User: The target is a DUF2384 domain-containing protein from Gammaproteobacteria.

Target sequence: MKQFTLPATPVTPERLWQFAGLTSADGVLLMGQIDAGLEGSVASRIVSWARITQADLRHMTGIPGTTFTRGLKNRFTAEQSERLVRFIRVMDRAVELFEGDREKALQWLNEPARALGNQKPGDLVSSETGAYEVLKLITRLEHGVYS

Starting binder: SAAAELARRLLRRAEREYRREKRRIKRAIARVRRAIRRAGGGPEGEALERELAALLRQLSSNKARYVAILQELAPED

In silico complex, binder last:
Amino acid sequence: MKQFTLPATPVTPERLWQFAGLTSADGVLLMGQIDAGLEGSVASRIVSWARITQADLRHMTGIPGTTFTRGLKNRFTAEQSERLVRFIRVMDRAVELFEGDREKALQWLNEPARALGNQKPGDLVSSETGAYEVLKLITRLEHGVYS
Amino acid sequence: SAAAELARRLLRRAEREYRREKRRIKRAIARVRRAIRRAGGGPEGEALERELAALLRQLSSNKARYVAILQELAPED
């Protein structure tokens, strides 16, 4: 069991990519980090930051349970790391859409959306194509109505 | 169509109301943040931090209401 009580520490809102320990939100440095494989601590930090379960993260990344557990203990493969980064991008964008509110972002990810054929955004982000559609929807919602 | 025109009018009204409420909440947040800096801590500072947390929840709730309207009324393209 970790510390029972800590001194009062301000919660520092960070982007998930920063909290998880990615070198950048995108770009060549991140590509190198992905190719080397993300450390298991990245997944642990995602779970803590987003306040989801490991099962939720496995579902939304599509990483199978046994290989996910192996990655947690050691290091994820490059393919698994790409899936984690993709989730991080979607989560950061969803949280930004809701003004930093992680709970509302998670609620949105779990609600069927007509723009997505009545599928949940969280069910789509486990594939590259599905995540792209979710990111497009977030962008449209951020821009609102342009008349 | 007439339905599309009505939806656009409703969306524009919703956007104006959303922006008005967002500005009100952001002004309140700025006032509370200044008060937190002056208080420096203790029971008064802790009470102000709780007020700030409530305002931040209002900010996100205002956005969520607007997003719901967008998803209900805006064209899917």
């Amino acid at each position: 069991m970790k510390q029972f009580t800590l001194p009062a520490t301000p919660v520092t809102p960070e982007r998930l990519w920063q909290f998880a320990g990615l070198t950048s939100a995108d770009g060549v440095l991140l590509m190198g980090q992905i190719d080397a494989g993300l450390e298991g601590s990245v997944a642990s930090r995602i779970v803590s930051w987003a306040r989801i379960t490991q099962a939720d993260l496995r579902h939304m990344t599509g990483i199978p349970g046994t290989t996910f557990t192996r990655g947690l203990k050691n290091r994820f493969t490059a393919e698994q790391s790409e899936r984690l980064v993709r989730f991080i991008r979607v989560m950061d964008r969803a949280v930004e859409l809701f003004e930093g509110d992680r709970e509302k972002a998670l609620q949105w990810l779990n609600e069927p959306a007509r723009a997505l054929g009545n599928q949940k955004p969280g069910d789509l982000v486990s594939s590259e194509t599905g995540a792209y559609e979710v990111l497009k929807l977030i962008t449209r919602l951020e821009h609102g109505v342009y008349s | 169509s007439a339905a599309a025109e009505l939806a656009r009018r409703l969306l524009r009204r919703a956007e104006r109301e959303y922006r008005r409420e967002k500005r009100r909440i952001k002004r309140a947040i700025a006032r509370v943040r200044r008060a937190i800096r002056r208080a420096g801590g203790g029971p008064e500072g802790e009470a102000l931090e709780r007020e700030l947390a409530a305002l931040l929840r209002q900010l996100s709730s205002n956005k969520a209401r607007y997003v719901a309207i967008l998803q209900e009324l805006a064209p899917e393209d």

Advisor: All structures and binding outcomes here are computed predictions, not laboratory measurements.

User: Binder E15 and Y18, in helix 1, graze target V145 and E99 respectively, while loop residue E76 touches target A115 and salt-bridges R114. If I introduce E15K, Y18R and E76Y, does predicted binding go down?

Advisor: Yes, it drops sharply in the prediction. K15 brushes target S147 and R18 pairs with E99, but Y76 has no stable contact. The binder shifts, losing hydrogen bonds from S60 to target K104 and Q71 to R114. These losses may outweigh the new salt bridge. The starting design stays.

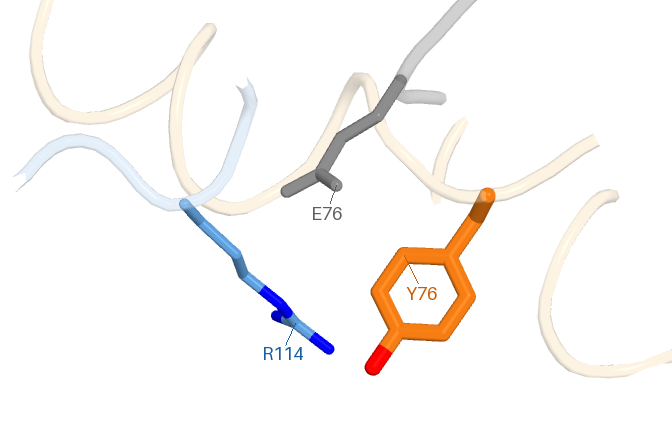
E76Y near target R114, with the old binder overlaid on the new pose: old side chain gray, new orange, target residues blue. Throughout, dashed lines are the polar contacts of just the one model drawn; the text follows the consensus of the predictions, so the two can differ.

User: In binder helix 2, S60 hydrogen-bonds to target D101 and K104, L70 rests against L141 and G144, and L73 grazes R114. Are S60K, L70A and L73I expected to be affinity-enhancing or affinity-reducing?

Advisor: Expected to be strongly reducing, with no reliable placement of the binder. Lysine may be too long for the serine's site and could repel target K104, though the mutations aren't tested separately.

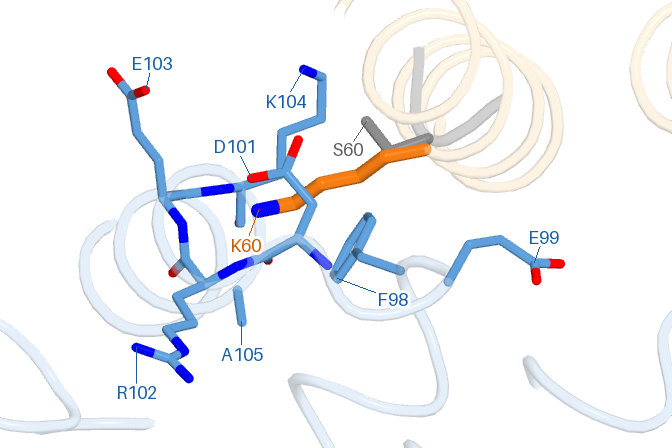
S60K near target D101 and K104, overlaid on the earlier pose.

User: Binder Y18 skims target E99, A64 sits against F98 and K104, and E72 has a backbone hydrogen bond to R114. Do Y18F, A64R and E72Q weaken or strengthen the predicted grip?

Advisor: They weaken it greatly, and the model cannot settle on a pose. One possible cause is A64R, which puts a large positive side chain in a snug spot beside target K104.

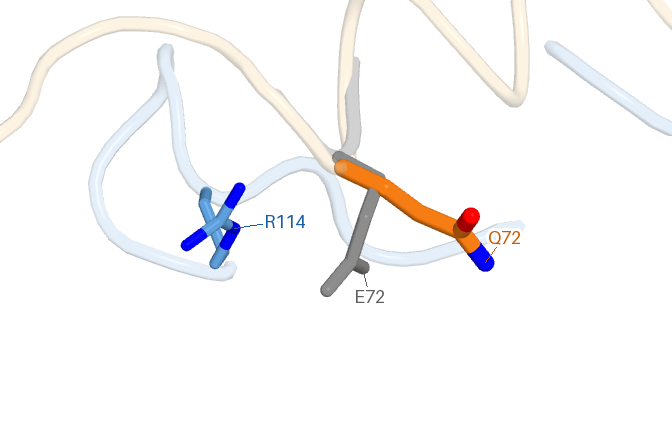
E72Q near target R114, overlaid on the earlier pose.

User: Binder E15 grazes target V145, L70 touches L141 and G144, and E76 meets R114 and A115. How do E15W, L70A and E76Q affect the computed favourability of binding?

Advisor: It goes up, and this becomes the best design so far. In a shifted pose, W15 lies against target E142, H143 and G144, A70 only brushes L141, and Q76 hydrogen-bonds to the R114 backbone. Binder K63 moves its packing from target E99 to F98, and Q71 loses its bond to R114. Tryptophan's broad ring plausibly helps by covering more surface, but the gain belongs to the set.

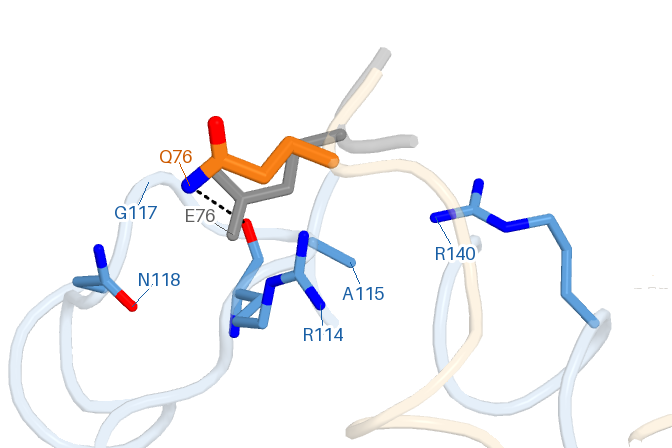
E76Q among target R114, A115 and G117.

User: Binder L11 leans on target Y146, R37 has no lasting contact, and Y66 skims L141 and G144. Would L11V, R37L and Y66V be a step backward?

Advisor: Yes, predicted binding worsens. V11 only grazes target V145, while L37 and V66 hold no contact. Binder W15 trades target H143 for L141, and K63 loses F98. The valines are probably too short to reach well.

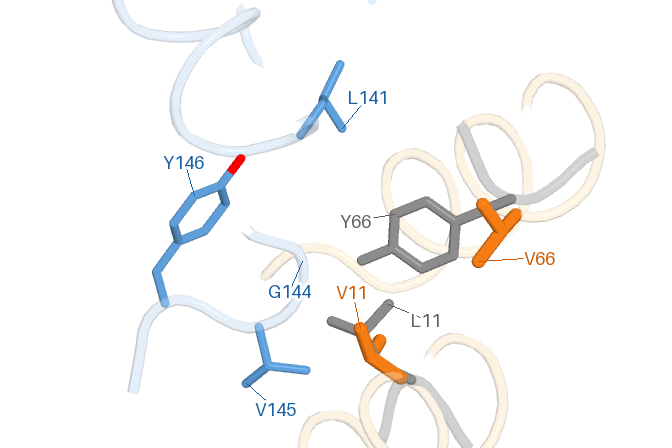
L11V and Y66V near target L141, G144, V145 and Y146.

User: Binder K22 salt-bridges target E99, I36 has no stable partner, and Q76 bonds to the R114 backbone. If I introduce K22P, I36R and Q76L, does binding go down?

Advisor: Yes, it is predicted to drop. P22 and R36 make no lasting contact and L76 just brushes target R114, although binder A74 gains packing on Y146. Proline may disturb helix 1, and leucine's side chain cannot hydrogen-bond.

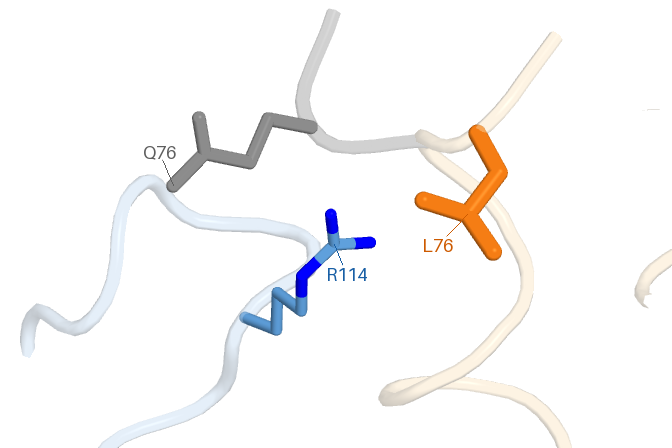
Q76L near target R114, with the old binder overlaid on the new pose.

User: Binder W15 covers target E142 to G144, V67 nestles against L97, F98 and L141, and Q76 touches R114. Are W15R, V67T and Q76L expected to enhance or reduce affinity?

Advisor: Expected to reduce it greatly, with no dependable pose. The variant gives up an aromatic ring and puts a hydroxyl against a hydrophobic patch, either of which could be costly.

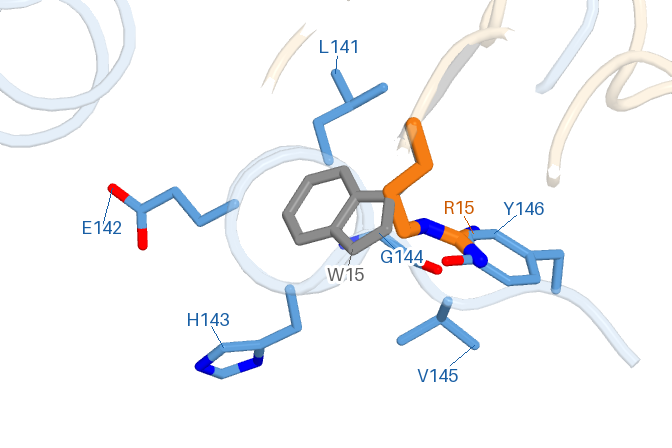
W15R near target E142, H143 and G144, overlaid on the earlier pose.

User: Binder R8 grazes target S147. K63 touches L97 and F98, bonds to the L97 backbone and salt-bridges E99. Q71 bonds to W108 and touches L141. Do R8K, K63T and Q71I weaken or strengthen the grip?

Advisor: Neither, the predicted grip is essentially unchanged. K8 has no stable contact. T63 keeps the backbone bond and packing, and I71 lies against target W108, A113 and R114. Binder K26 now pairs with target E99, and Y66 touches and bonds to L141, perhaps offsetting the lost polar contacts. The mutations aren't kept.

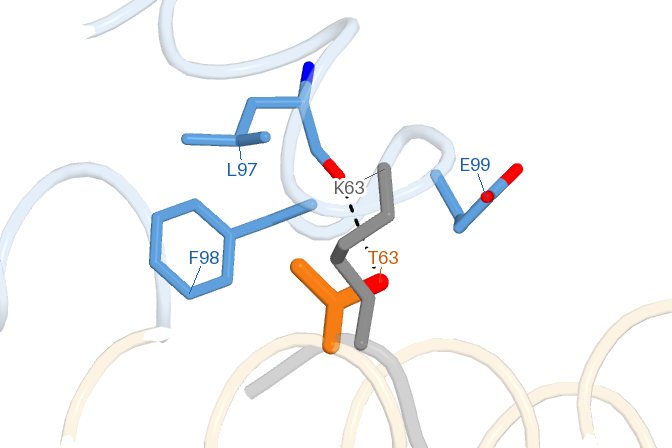
K63T beside target L97, F98 and E99.

User: Binder L11 touches target Y146, R37 has no regular partner, and S60 bonds to D101 and K104. How do L11A, R37F and S60R affect the favourability of binding?

Advisor: It goes down steeply in the prediction, and no convincing pose emerges. Arginine may crowd the serine's site, while alanine probably cannot reach target Y146.

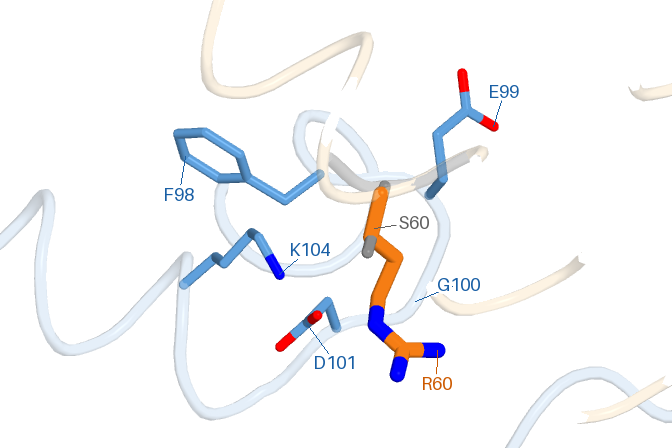
S60R near target D101 and K104, overlaid on the earlier pose.

User: Binder W15 rests on target E142 to G144, S61 skims K104, and Q76 bonds to R114. Would W15R, S61D and Q76E be a step backward?

Advisor: Yes, modelled binding worsens. D61 gains a salt bridge with target K104, but R15 merely brushes the tryptophan's partners, and E76 only grazes R114, A115 and G117. Binder K63 moves its packing from target F98 to E99. The looser contacts at 15 and 76 likely outweigh the new charge pair.

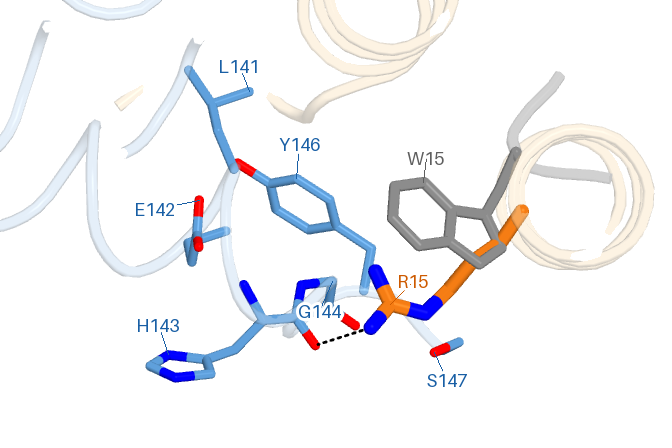
W15R near target E142, H143 and G144.

User: Binder R12 and R33 make no lasting contact, and L59 lies against target E99. If I introduce R12F, R33H and L59F, does binding go down?

Advisor: Yes, predicted binding drops sharply, leaving the pose uncertain. Phenylalanine may be too bulky at 59, but the contacts don't establish a cause.

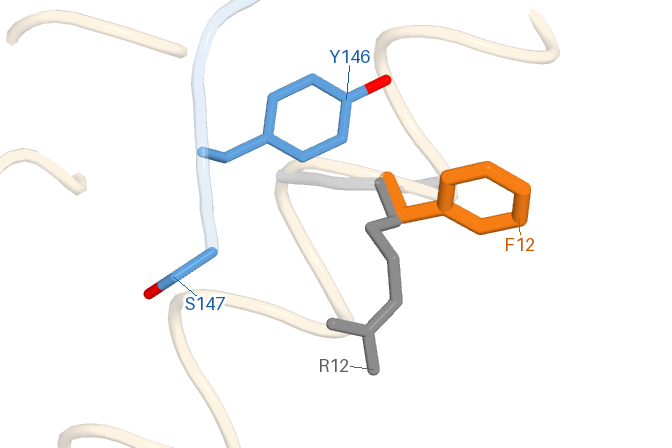
R12F near target Y146 and S147, overlaid on the earlier pose.

User: Binder R33 has no stable contact, S61 grazes target K104, and K63 engages L97, F98 and E99. Are R33F, S61Y and K63L expected to enhance or reduce affinity?

Advisor: Expected to reduce it greatly, with no trustworthy pose. Unlike lysine or threonine, leucine has no side-chain donor for the target's L97 backbone. Tyrosine's bulk at 61 could also interfere.

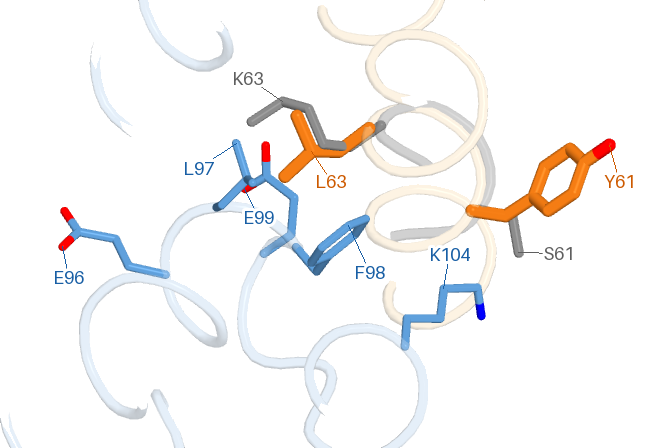
K63L and S61Y near target L97, F98, E99 and K104, overlaid on the earlier pose.

User: Binder R37 lacks a steady partner, S60 bonds to target D101 and K104, and V67 sits on L97, F98 and L141. Do R37Y, S60E and V67M weaken or strengthen the grip?

Advisor: They weaken the predicted grip severely, and the binder has no clear placement. Variants with either charge at 60 fare badly, suggesting that size matters there, though each carries other mutations. Methionine may also overfill the valine's site.

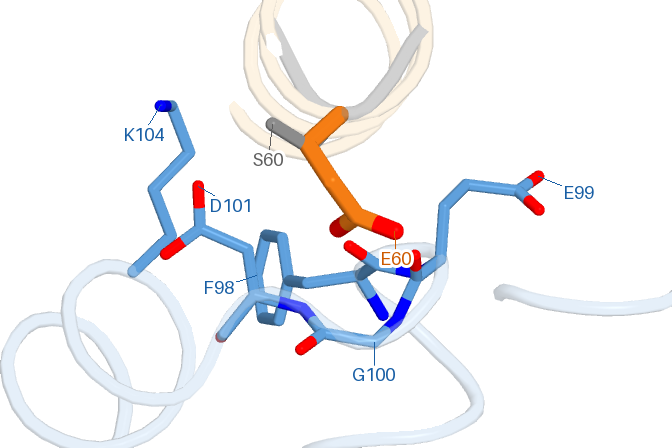
S60E near target D101 and K104, overlaid on the earlier pose.

User: Binder R33 has no lasting contact, while E72 and Q76 both hydrogen-bond with target R114. How do R33Q, E72D and Q76D affect the favourability of binding?

Advisor: It is essentially unaffected in the prediction. D72 keeps the backbone bond, while Q33 and D76 hold no contact. Binder Q71 gains packing on target A113 and a backbone bond with A115, which may compensate. The best design so far stays.

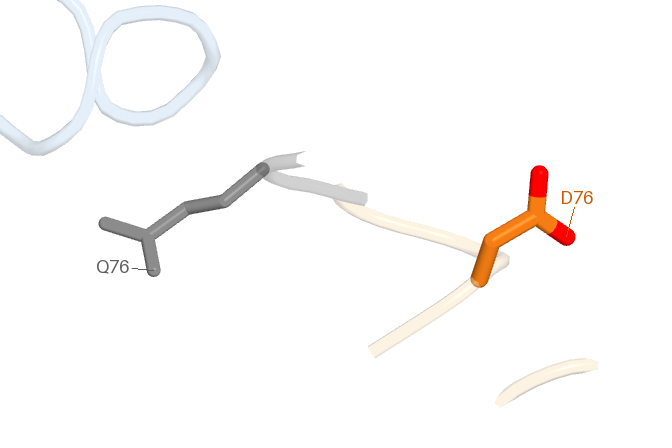
Q76D, with the old binder overlaid on the new pose and no target residue close enough to draw.

User: Binder K22 salt-bridges target E99, S61 skims K104, and loop residue A74 brushes R114. Would K22H, S61D and A74G be a step backward?

Advisor: No, a predicted step forward, and this becomes the best design so far. H22 only grazes target E99 and G74 has no stable contact, but D61 salt-bridges K104. That pairing may help now that W15 and Q76 are retained, though no variant isolates it.

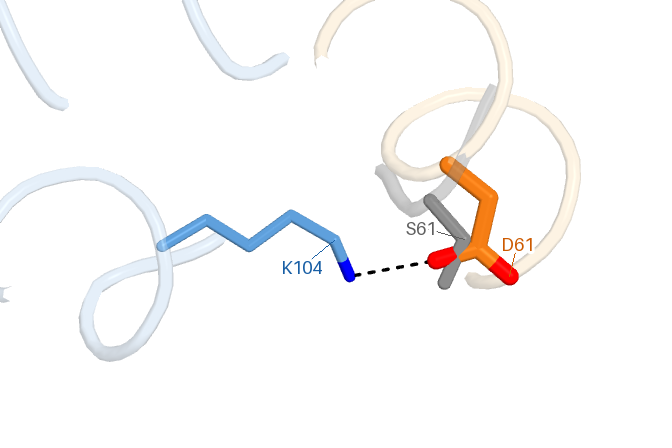
S61D beside target K104.

User: Binder L11 touches target Y146, E49 has no regular partner, and Y66 now rests on G144 and bonds to the V145 backbone. If I introduce L11I, E49L and Y66L, does binding go down?

Advisor: Yes, it drops sharply in the prediction. None of the new residues holds a contact. The pose shifts, and binder R8, K63 and Q76 lose their packing on target Y146, L97 and R114 respectively. Leucine lacks tyrosine's ring and hydroxyl, and isoleucine's different shape may suit Y146 poorly. The mutations are dropped.

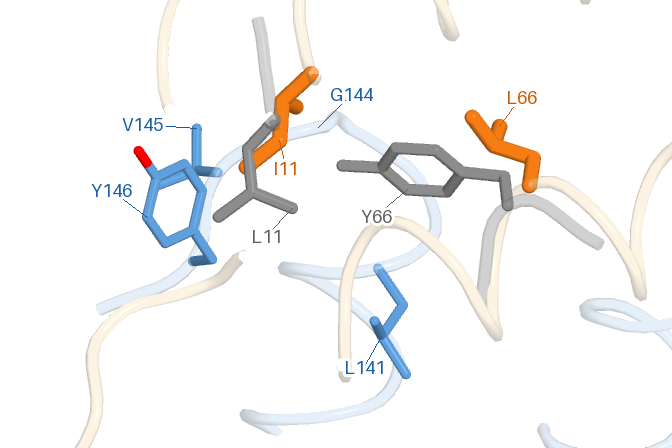
Y66L and L11I near target G144, V145 and Y146.

User: Which design is best overall, and what does this target want?

Advisor: The best carries E15W, K22H, S61D, L70A, A74G and E76Q. It is predicted to bind far better than the start, with a confidently modelled interface.

Final binder: SAAAELARRLLRRAWREYRREHRRIKRAIARVRRAIRRAGGGPEGEALERELAALLRQLSDNKARYVAIAQELGPQD

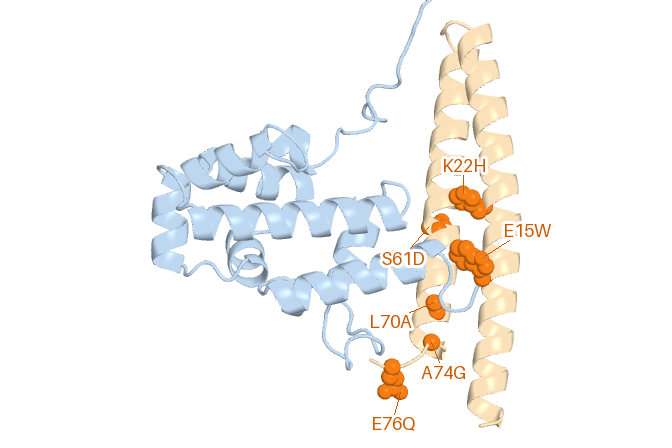
The final complex, with the target pale blue, the binder pale orange and side chains that differ from the start as orange spheres.

Mutations come in groups, so preferences at single positions are inferences. The predictions favor a close fit of binder helix 2 against target L97 to K104: leucine at 59, a small hydrogen-bonding serine at 60, an acid at 61 facing K104, and compact hydrophobic residues at 64 and 67 against F98. Position 63 appears to need a donor for the L97 backbone, such as lysine or threonine.

Along target H143 to Y146, they favor leucine at binder 11, tryptophan at 15 and tyrosine at 66. Binder 71 can meet target W108 with glutamine or isoleucine. Near target R114, binder 72 keeps its backbone bond with either acid, and glutamine suits 76, although aspartate is tolerated.

The predictions argue against long side chains at binder 60 or 64, bulky rings at 59 or 61, proline in helix 1, and giving up the aromatic rings at 15 and 66.